The target is a halobacterial output domain-containing protein from Haloferax, possibly just one domain of it: MEPNPVPGPNGPDDDVSATFDWSSVRPSTAVVDVYAVATNQEPSVLDPLFDFIDPDALDTLVRSSVSASADGVAVSFTFADRRITVDSSGSVVVGKETTQA

The starting binder is a nanobody: QVQLVESGGGLVQAGGSLRLSCAASRSDVNIYAMGWYRQAPGKQRELVADIYSSGNTYYADSVKGRFTIARDNAKNTAYLQMNSLKPEDTAVYYCNAEIFDRGRKELWGQGTQVTVSS

The two are predicted to dock like this:
Amino acid sequence: MEPNPVPGPNGPDDDVSATFDWSSVRPSTAVVDVYAVATNQEPSVLDPLFDFIDPDALDTLVRSSVSASADGVAVSFTFADRRITVDSSGSVVVGKETTQA
Amino acid sequence: QVQLVESGGGLVQAGGSLRLSCAASRSDVNIYAMGWYRQAPGKQRELVADIYSSGNTYYADSVKGRFTIARDNAKNTAYLQMNSLKPEDTAVYYCNAEIFDRGRKELWGQGTQVTVSS
Repeated sequence: MEPNPVPGPNGPDDDVSATFDWSSVRPSTAVVDVYAVATNQEPSVLDPLFDFIDPDALDTLVRSSVSASADGVAVSFTFADRRITVDSSGSVVVGKETTQA
Repeated sequence: QVQLVESGGGLVQAGGSLRLSCAASRSDVNIYAMGWYRQAPGKQRELVADIYSSGNTYYADSVKGRFTIARDNAKNTAYLQMNSLKPEDTAVYYCNAEIFDRGRKELWGQGTQVTVSS
């Protein structure tokens, strides 16, 4: 895996993504790590993931689809100021800062 | 300063059993998840089992039905009962814990060797 992060909101196309092997890392750990890179923060200073989604439930759902196949599960949710998409194939995408109404 | 203290590894014949223990050095921290990973020679480290503070568990397919993970939340200690061991289970087993202490922190034990002879 090689993340190619762009720190923080530097431009209009600044989604940050990485690919993981769920047999080697918890999906919830990966989400926090990619978010930290995307926002140029250390994981130790972030708000806890459990304030936004149950990490146990997230891990269970993403791992439940044991899949080299295209038919896996994807989960989207908001973590602090960013939209997150994570799927059973190993993809984590941290979107740009969310727009307030 | 929380450390994980592992014990219980060793040499066993195929079909045998071992019980691994992993204790946090402090009982006054919230450990959200505890688990074991293993790394065999020439292979990547792989998840074996997780247990969350809720009691929910996850097992790798290769160990389901043979391994059981449990935890004692009062002692911040996890246990991995490994039954029906196979030579393919030979690896260094690493305890892992995820805590929230001034943010999120992940801890690893030093590893314990499990060797299953045929």

The site on the target combines a loop carrying Ser23, Ser24 and Arg26, nonpolar residues such as Val32, Pro48, Phe50 and Pro55, and a helical stretch bearing Asp56, Asp59, Thr60 and Arg63. Numbering is sequential along each chain, with no antibody scheme. Every structure and every verdict on binding is computed, not measured. Each variant is built on the best design so far, the incumbent, and compared with it.

What does Y52F do in the binder's CDR2?

Prediction: The variant is a much poorer predicted binder, with no reliable pose. Tyr52 rests against target Asp56 and Asp59 and hydrogen-bonds to Asp59 and Arg63. Phenylalanine keeps the ring but lacks the hydroxyl, so those bonds probably matter greatly.

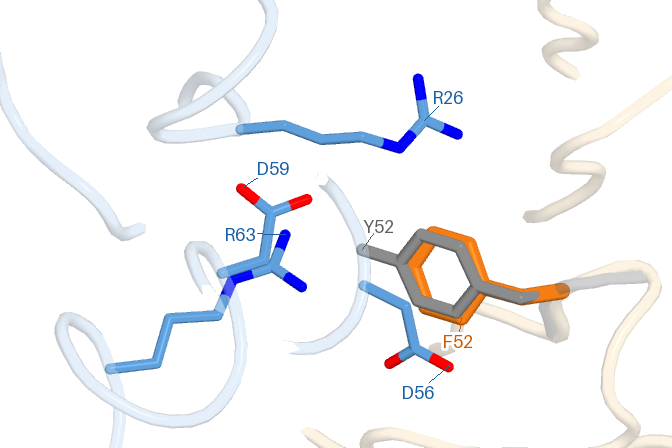
Y52F is overlaid on the earlier pose near target Asp56, Asp59 and Arg63, with the old side chain gray, the new one orange and target residues blue. In every panel, a dashed line is a polar contact in that particular model; the text follows the consensus of the predictions, so the two can differ.

How does Y58V, also in CDR2, fare?

Prediction: It makes a much poorer predicted binder and cannot be placed with confidence. Tyr58 lies against target Arg63. An aromatic ring offers arginine a broad face that short, branched valine presumably cannot replace.

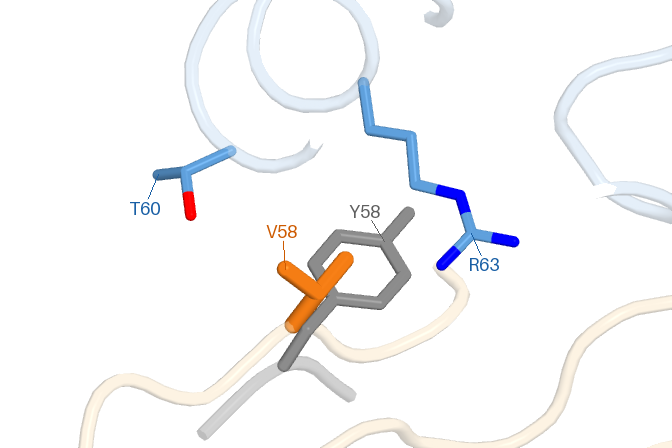
Y58V is shown with target Thr60 and Arg63.

What follows from D50E in CDR2?

Prediction: This is a far poorer predicted binder, without a dependable pose. Binder Asp50 forms salt bridges with both target Arg26 and Arg63. Glutamate keeps the charge but adds a methylene, suggesting that the acid's exact reach matters.

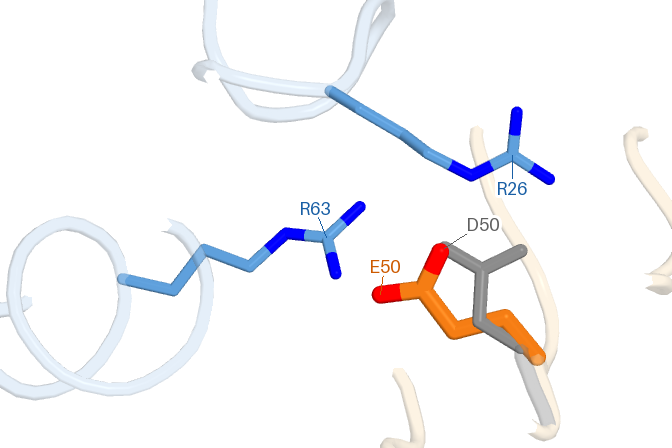
D50E is overlaid on the earlier pose beside target Arg26 and Arg63.

What happens when F100Y and R104Y enter CDR3 together?

Prediction: The variant is a better predicted binder and becomes the incumbent. Phe100 touches target Pro48, while Tyr100 also reaches Phe50. Tyr104 keeps arginine's contact with target Val32 and trades a salt bridge to Asp33 for packing against Pro43. Binder Glu98 gains packing with target Arg26, and binder Gly103 loses its backbone bond to target Ser44. Broader nonpolar contact may explain the gain, but neither edit can be credited alone.

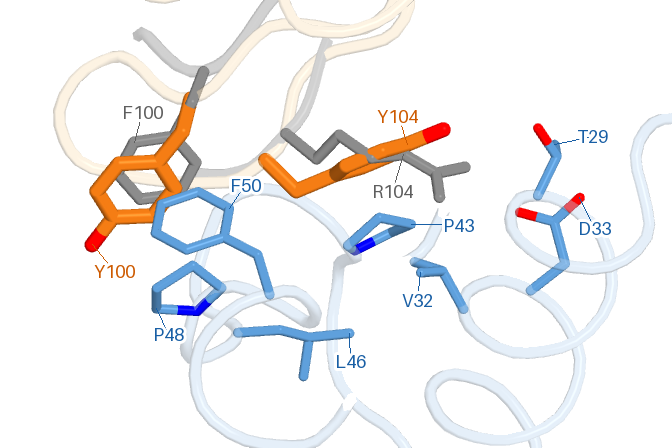
F100Y and R104Y appear with target Val32, Asp33, Pro43, Pro48 and Phe50.

Staying in CDR3, what is the effect of Y104P?

Prediction: It is a comparable predicted binder, so tyrosine stays. Proline still meets target Val32 and exchanges Pro43 for Leu46, while binder Glu98 stops packing against target Arg26. Position 104 apparently can supply its nonpolar contact without an aromatic ring.

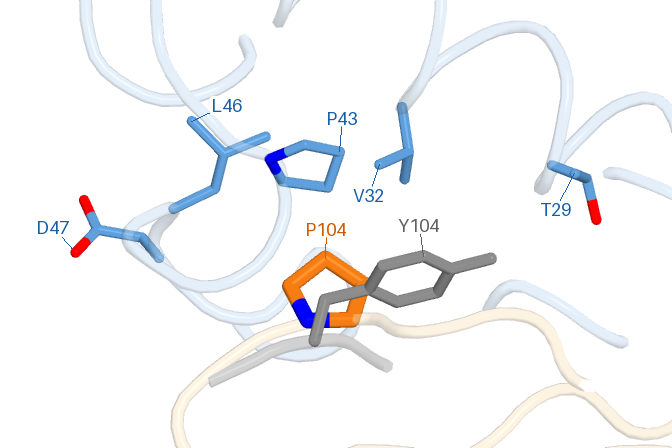
Y104P is drawn with target Val32, Pro43 and Leu46.

How does G35D, at the end of CDR1, compare?

Prediction: The result is a poorer predicted binder. Gly35 only grazes target Arg26, whereas aspartate forms a salt bridge with it. Binder Tyr52 also gains contact with that arginine, but binder Asn96 loses its hydrogen bond to it. The added side chain may disturb an already well-fitted arrangement.

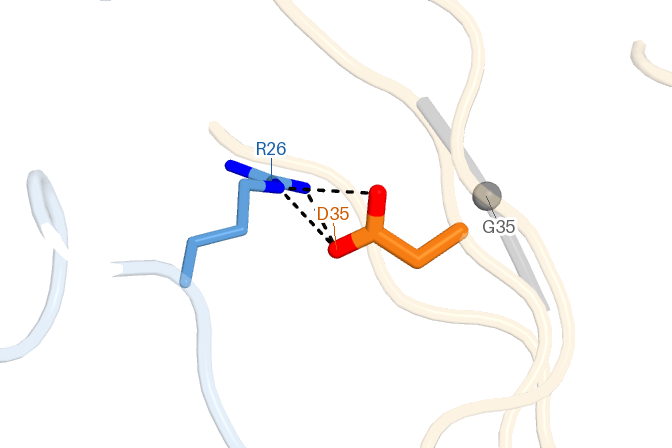
G35D is shown beside target Arg26.

What comes of pairing Y100L with Y104L in CDR3?

Prediction: Together they give a much poorer predicted binder. Leu100 holds no lasting contact where tyrosine meets target Pro48 and Phe50, and Leu104 keeps Val32 but loses Pro43. New contacts from binder Tyr32 to target Asp54 and Asp56 do not compensate. Since 104 tolerates proline, position 100 is the likelier cause, though this pair cannot establish that.

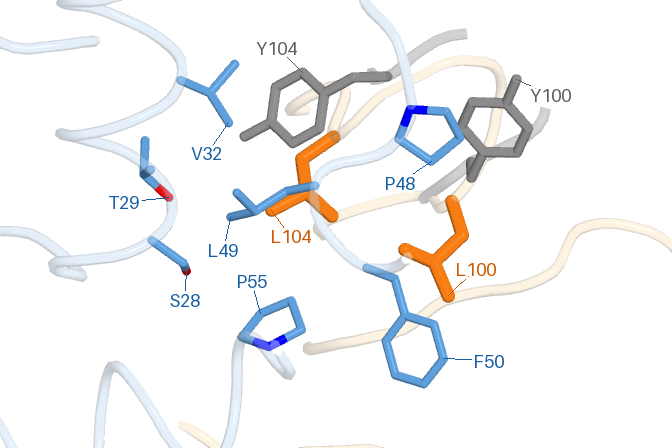
Y100L and Y104L appear with target Val32, Pro48, Leu49 and Phe50.

What does N96W do at the base of CDR3?

Prediction: The variant is a far poorer predicted binder whose placement is uncertain. Asn96 hydrogen-bonds to target Arg26. Tryptophan removes the accepting amide oxygen and adds considerable bulk, and either change could be responsible.

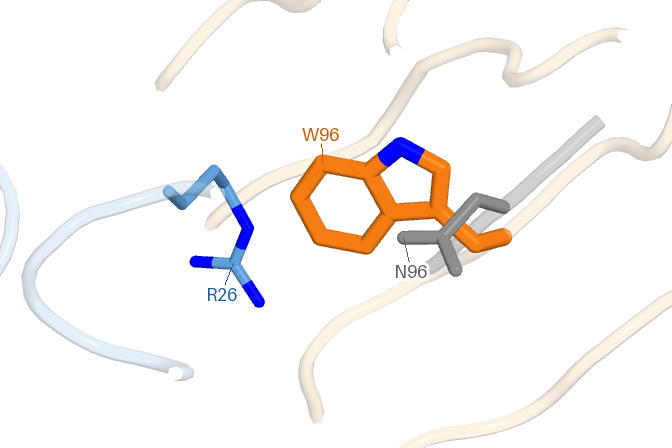
N96W is drawn next to target Arg26.

Back in CDR2, how does Y58I fare?

Prediction: It is a poorer predicted binder, though less markedly than the valine variant. Isoleucine keeps contact with target Arg63 and adds Thr60. Binder Tyr37 and Tyr104 gain hydrogen bonds to target Arg63 and Thr29, respectively, but binder Tyr52 loses its bond to Arg63. Binder Glu98 loses its salt bridge to target Arg26 and approaches the like-charged Asp59. Both substitutions at 58 suggest that the ring helps keep the interface aligned.

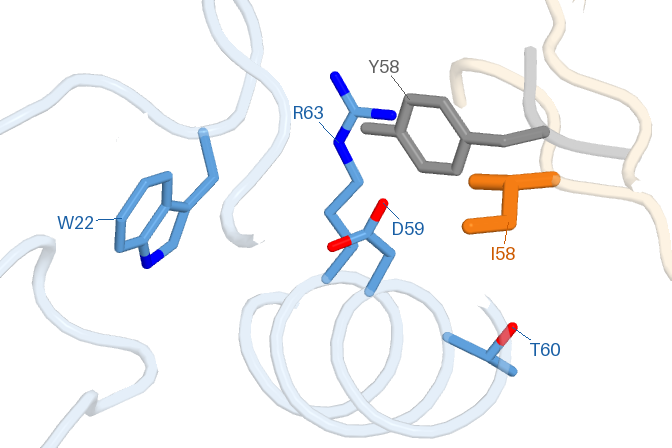
Y58I is shown with target Asp59, Thr60 and Arg63.

What results from combining Y52R and S54D in CDR2?

Prediction: The pair yields a much poorer predicted binder with no trustworthy pose. It removes Tyr52's ring and hydroxyl, along with Ser54's hydrogen bond to target Asp56. Arginine might be repelled by target Arg63, and aspartate by target Asp56, but their effects cannot be separated.

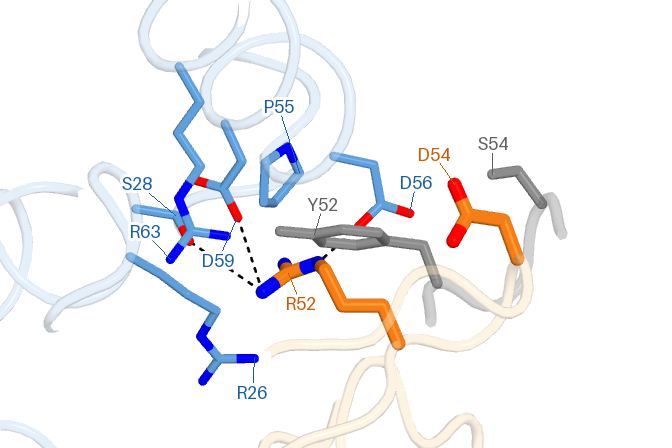
Y52R and S54D appear with target Arg26, Asp56, Asp59 and Arg63.

How does the CDR3 edit E98H compare?

Prediction: This variant is a poorer predicted binder. Glu98 forms a salt bridge with target Arg26 and a hydrogen bond with Thr29. Histidine hydrogen-bonds to both and leans on Thr29, but lacks the negative charge, which is probably what the arginine favors.

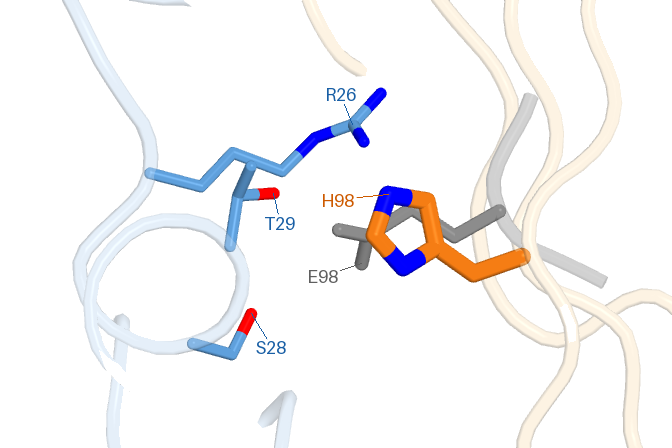
E98H is drawn with target Arg26, Ser28 and Thr29.

What is the effect of Y32R in CDR1?

Prediction: It produces a far poorer predicted binder. Binder Tyr32 sits against target Phe50 and Pro55. Arginine keeps Pro55, hydrogen-bonds to Ser28 and forms salt bridges with Asp56 and Asp59, but loses Phe50 and brings positive charge near Arg26. Binder Ser54 and Asn56 also lose their bonds to target Asp56. The new salt bridges seem to cost more than they return.

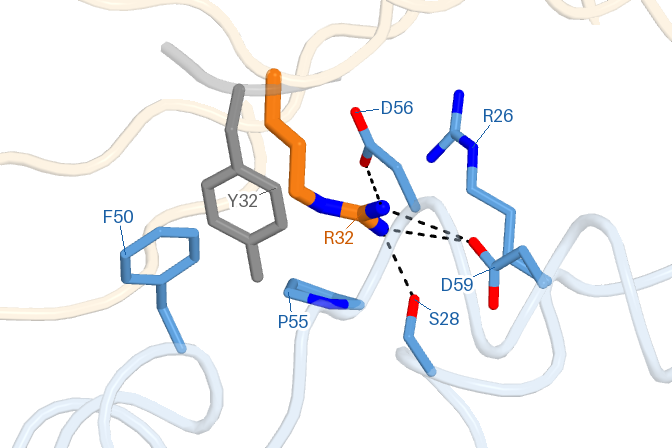
Y32R is shown with target Arg26, Phe50, Pro55, Asp56 and Asp59.

What does M34W do in CDR1?

Prediction: The variant is a better predicted binder, and Trp34 joins the incumbent. Like methionine, it hardly contacts target Arg26, so direct contacts do not explain the gain. Elsewhere, binder Tyr32 gains hydrogen bonds to target Asp54 and the Asp56 backbone, and binder Tyr100 reaches target Leu49. Tryptophan may reposition the loops from within, although the Tyr32 bonds also appear in the double-leucine variant and cannot suffice alone.

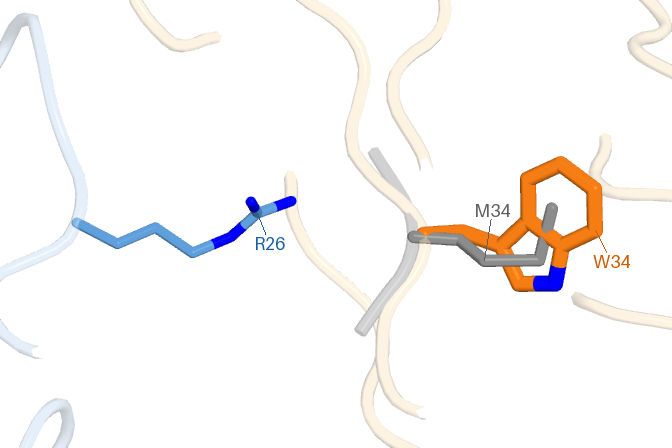
M34W is drawn near target Arg26.

And A33V, next door in CDR1?

Prediction: A better predicted binder results, and Val33 is carried forward. Alanine has no persistent target contact, while valine packs against target Arg26 and binder Glu98 gives up its own packing there. Two extra methyl groups plausibly fill space beside the arginine without adding charge.

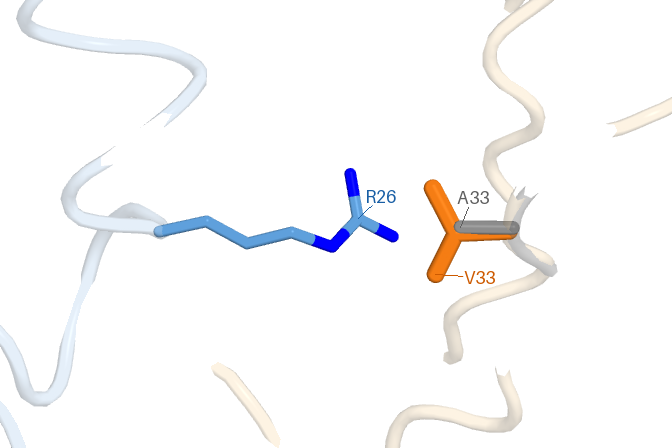
A33V is shown beside target Arg26.

How does G35L fare in CDR1?

Prediction: It is a much poorer predicted binder. Leucine presses against target Arg26, which glycine scarcely reaches, and binder Asp50 loses its salt bridge to that arginine. Framework Arg45 and Leu47 also lose their backbone hydrogen bonds to target Ser24 and Ser23. Taken with G35D, this suggests that position 35 has little room for a side chain.

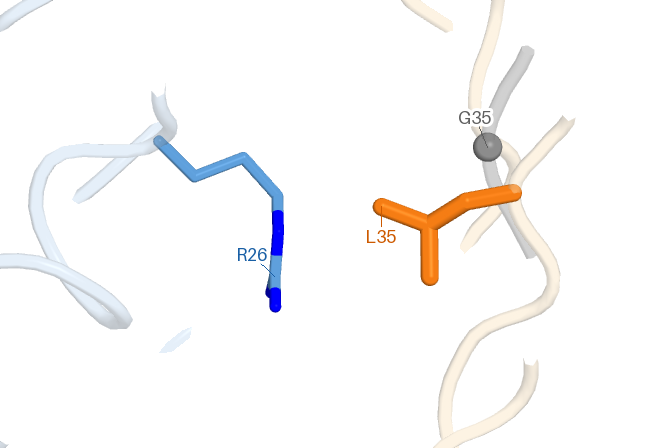
G35L is drawn with target Arg26.

What follows from I99V in CDR3?

Prediction: The variant is an essentially equivalent predicted binder and is not kept. Neither residue holds a steady contact with the target, so removing one carbon probably leaves the interface undisturbed.

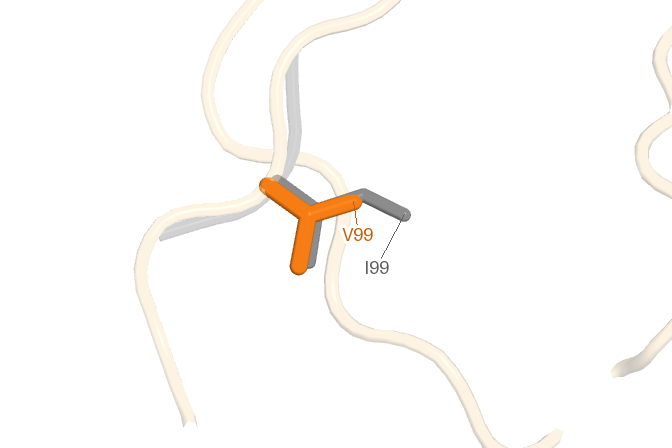
I99V is shown with no target residue close enough to draw.

What about D101E, also in CDR3?

Prediction: As a predicted binder it is level with the incumbent, which stays. Neither acid engages the target consistently, which likely explains why the extra methylene is tolerated here but not at binder position 50.

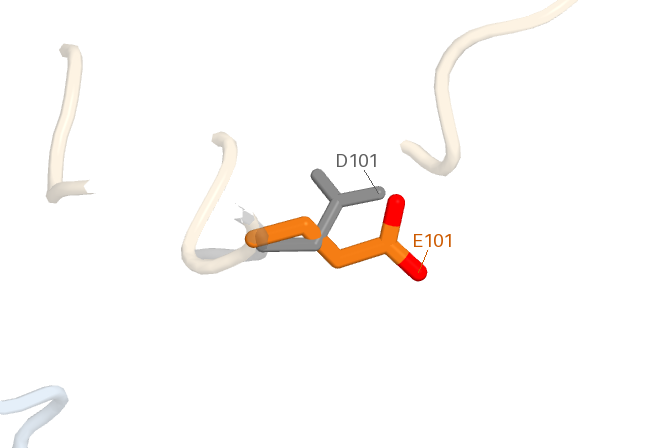
D101E appears without any target residue near enough to include.

What happens with I99V and D101E together?

Prediction: The combination is again a comparable predicted binder, and neither edit is adopted. Both positions still lack lasting target contacts. Binder Tyr100, between them, picks up target Pro48 without appreciable benefit.

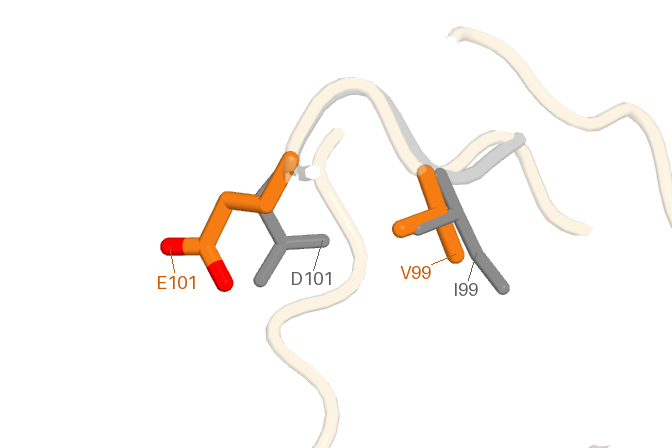
I99V and D101E are drawn with no target residue in range.

What does D50E do in CDR2 of the current incumbent?

Prediction: Once more it gives a far poorer predicted binder with no reliable pose. Asp50 still bridges target Arg26 and Arg63 in the incumbent, and the edits adopted elsewhere apparently make no allowance for a longer acid.

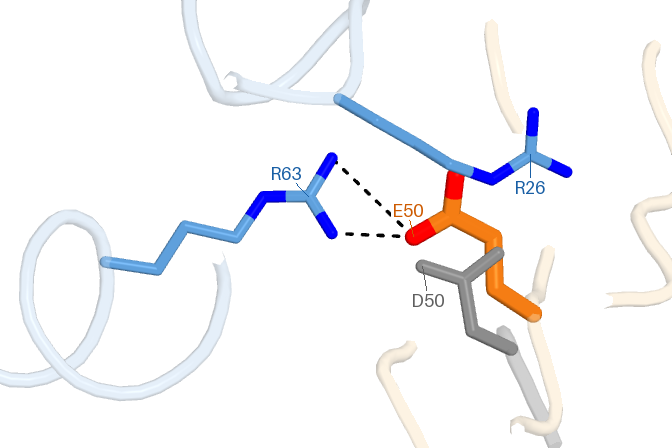
D50E is overlaid on the incumbent's pose with target Arg26 and Arg63.

The best design carries A33V, M34W, F100Y and R104Y, and is a much better predicted binder than the start, with a confidently modelled interface: QVQLVESGGGLVQAGGSLRLSCAASRSDVNIYVWGWYRQAPGKQRELVADIYSSGNTYYADSVKGRFTIARDNAKNTAYLQMNSLKPEDTAVYYCNAEIYDRGYKELWGQGTQVTVSS

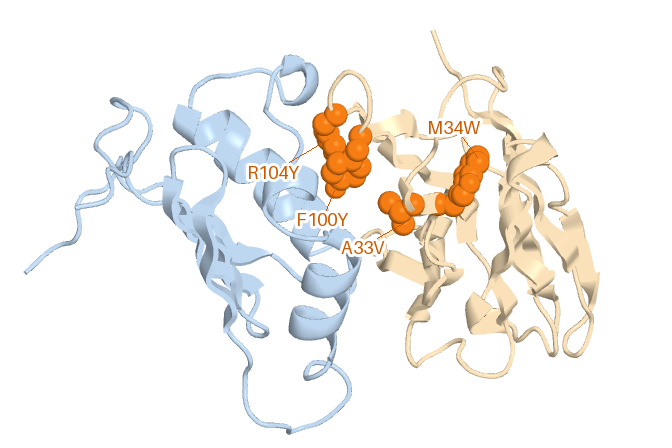
The final complex shows the target in pale blue, the binder in pale orange and the side chains changed from the start as orange spheres.

The predictions favor a close fit around target Arg26 and Arg63. On the binder, that means aspartate at 50 to bridge both, glutamate at 98 and asparagine at 96 to engage Arg26, valine at 33 to pack beside it, and glycine at 35 to leave room. Tyr52 supplies a hydroxyl for target Asp59 and Arg63, and Tyr58 a ring against Arg63. Binder Ser54 and Asn56 hydrogen-bond to target Asp56, while framework Gln44, Arg45 and Leu47 hold target Ser23 and Ser24, though none of these five is tested alone.

Over the target's nonpolar surface, the models favor binder Tyr32 against Pro55, Tyr100 against Leu49, Phe50 and Pro55, and tyrosine or proline at 104 against Val32. Trp34 seems to help indirectly, and 99 and 101 tolerate conservative edits. The predictions disfavor lengthening Asp50, filling position 35, enlarging Asn96, removing Glu98's charge, stripping Tyr52's hydroxyl, replacing Tyr58 with a branched aliphatic residue, and placing leucine at both 100 and 104. They also warn against salt bridges, such as those from binder Arg32 or Asp35, that come at the expense of established contacts.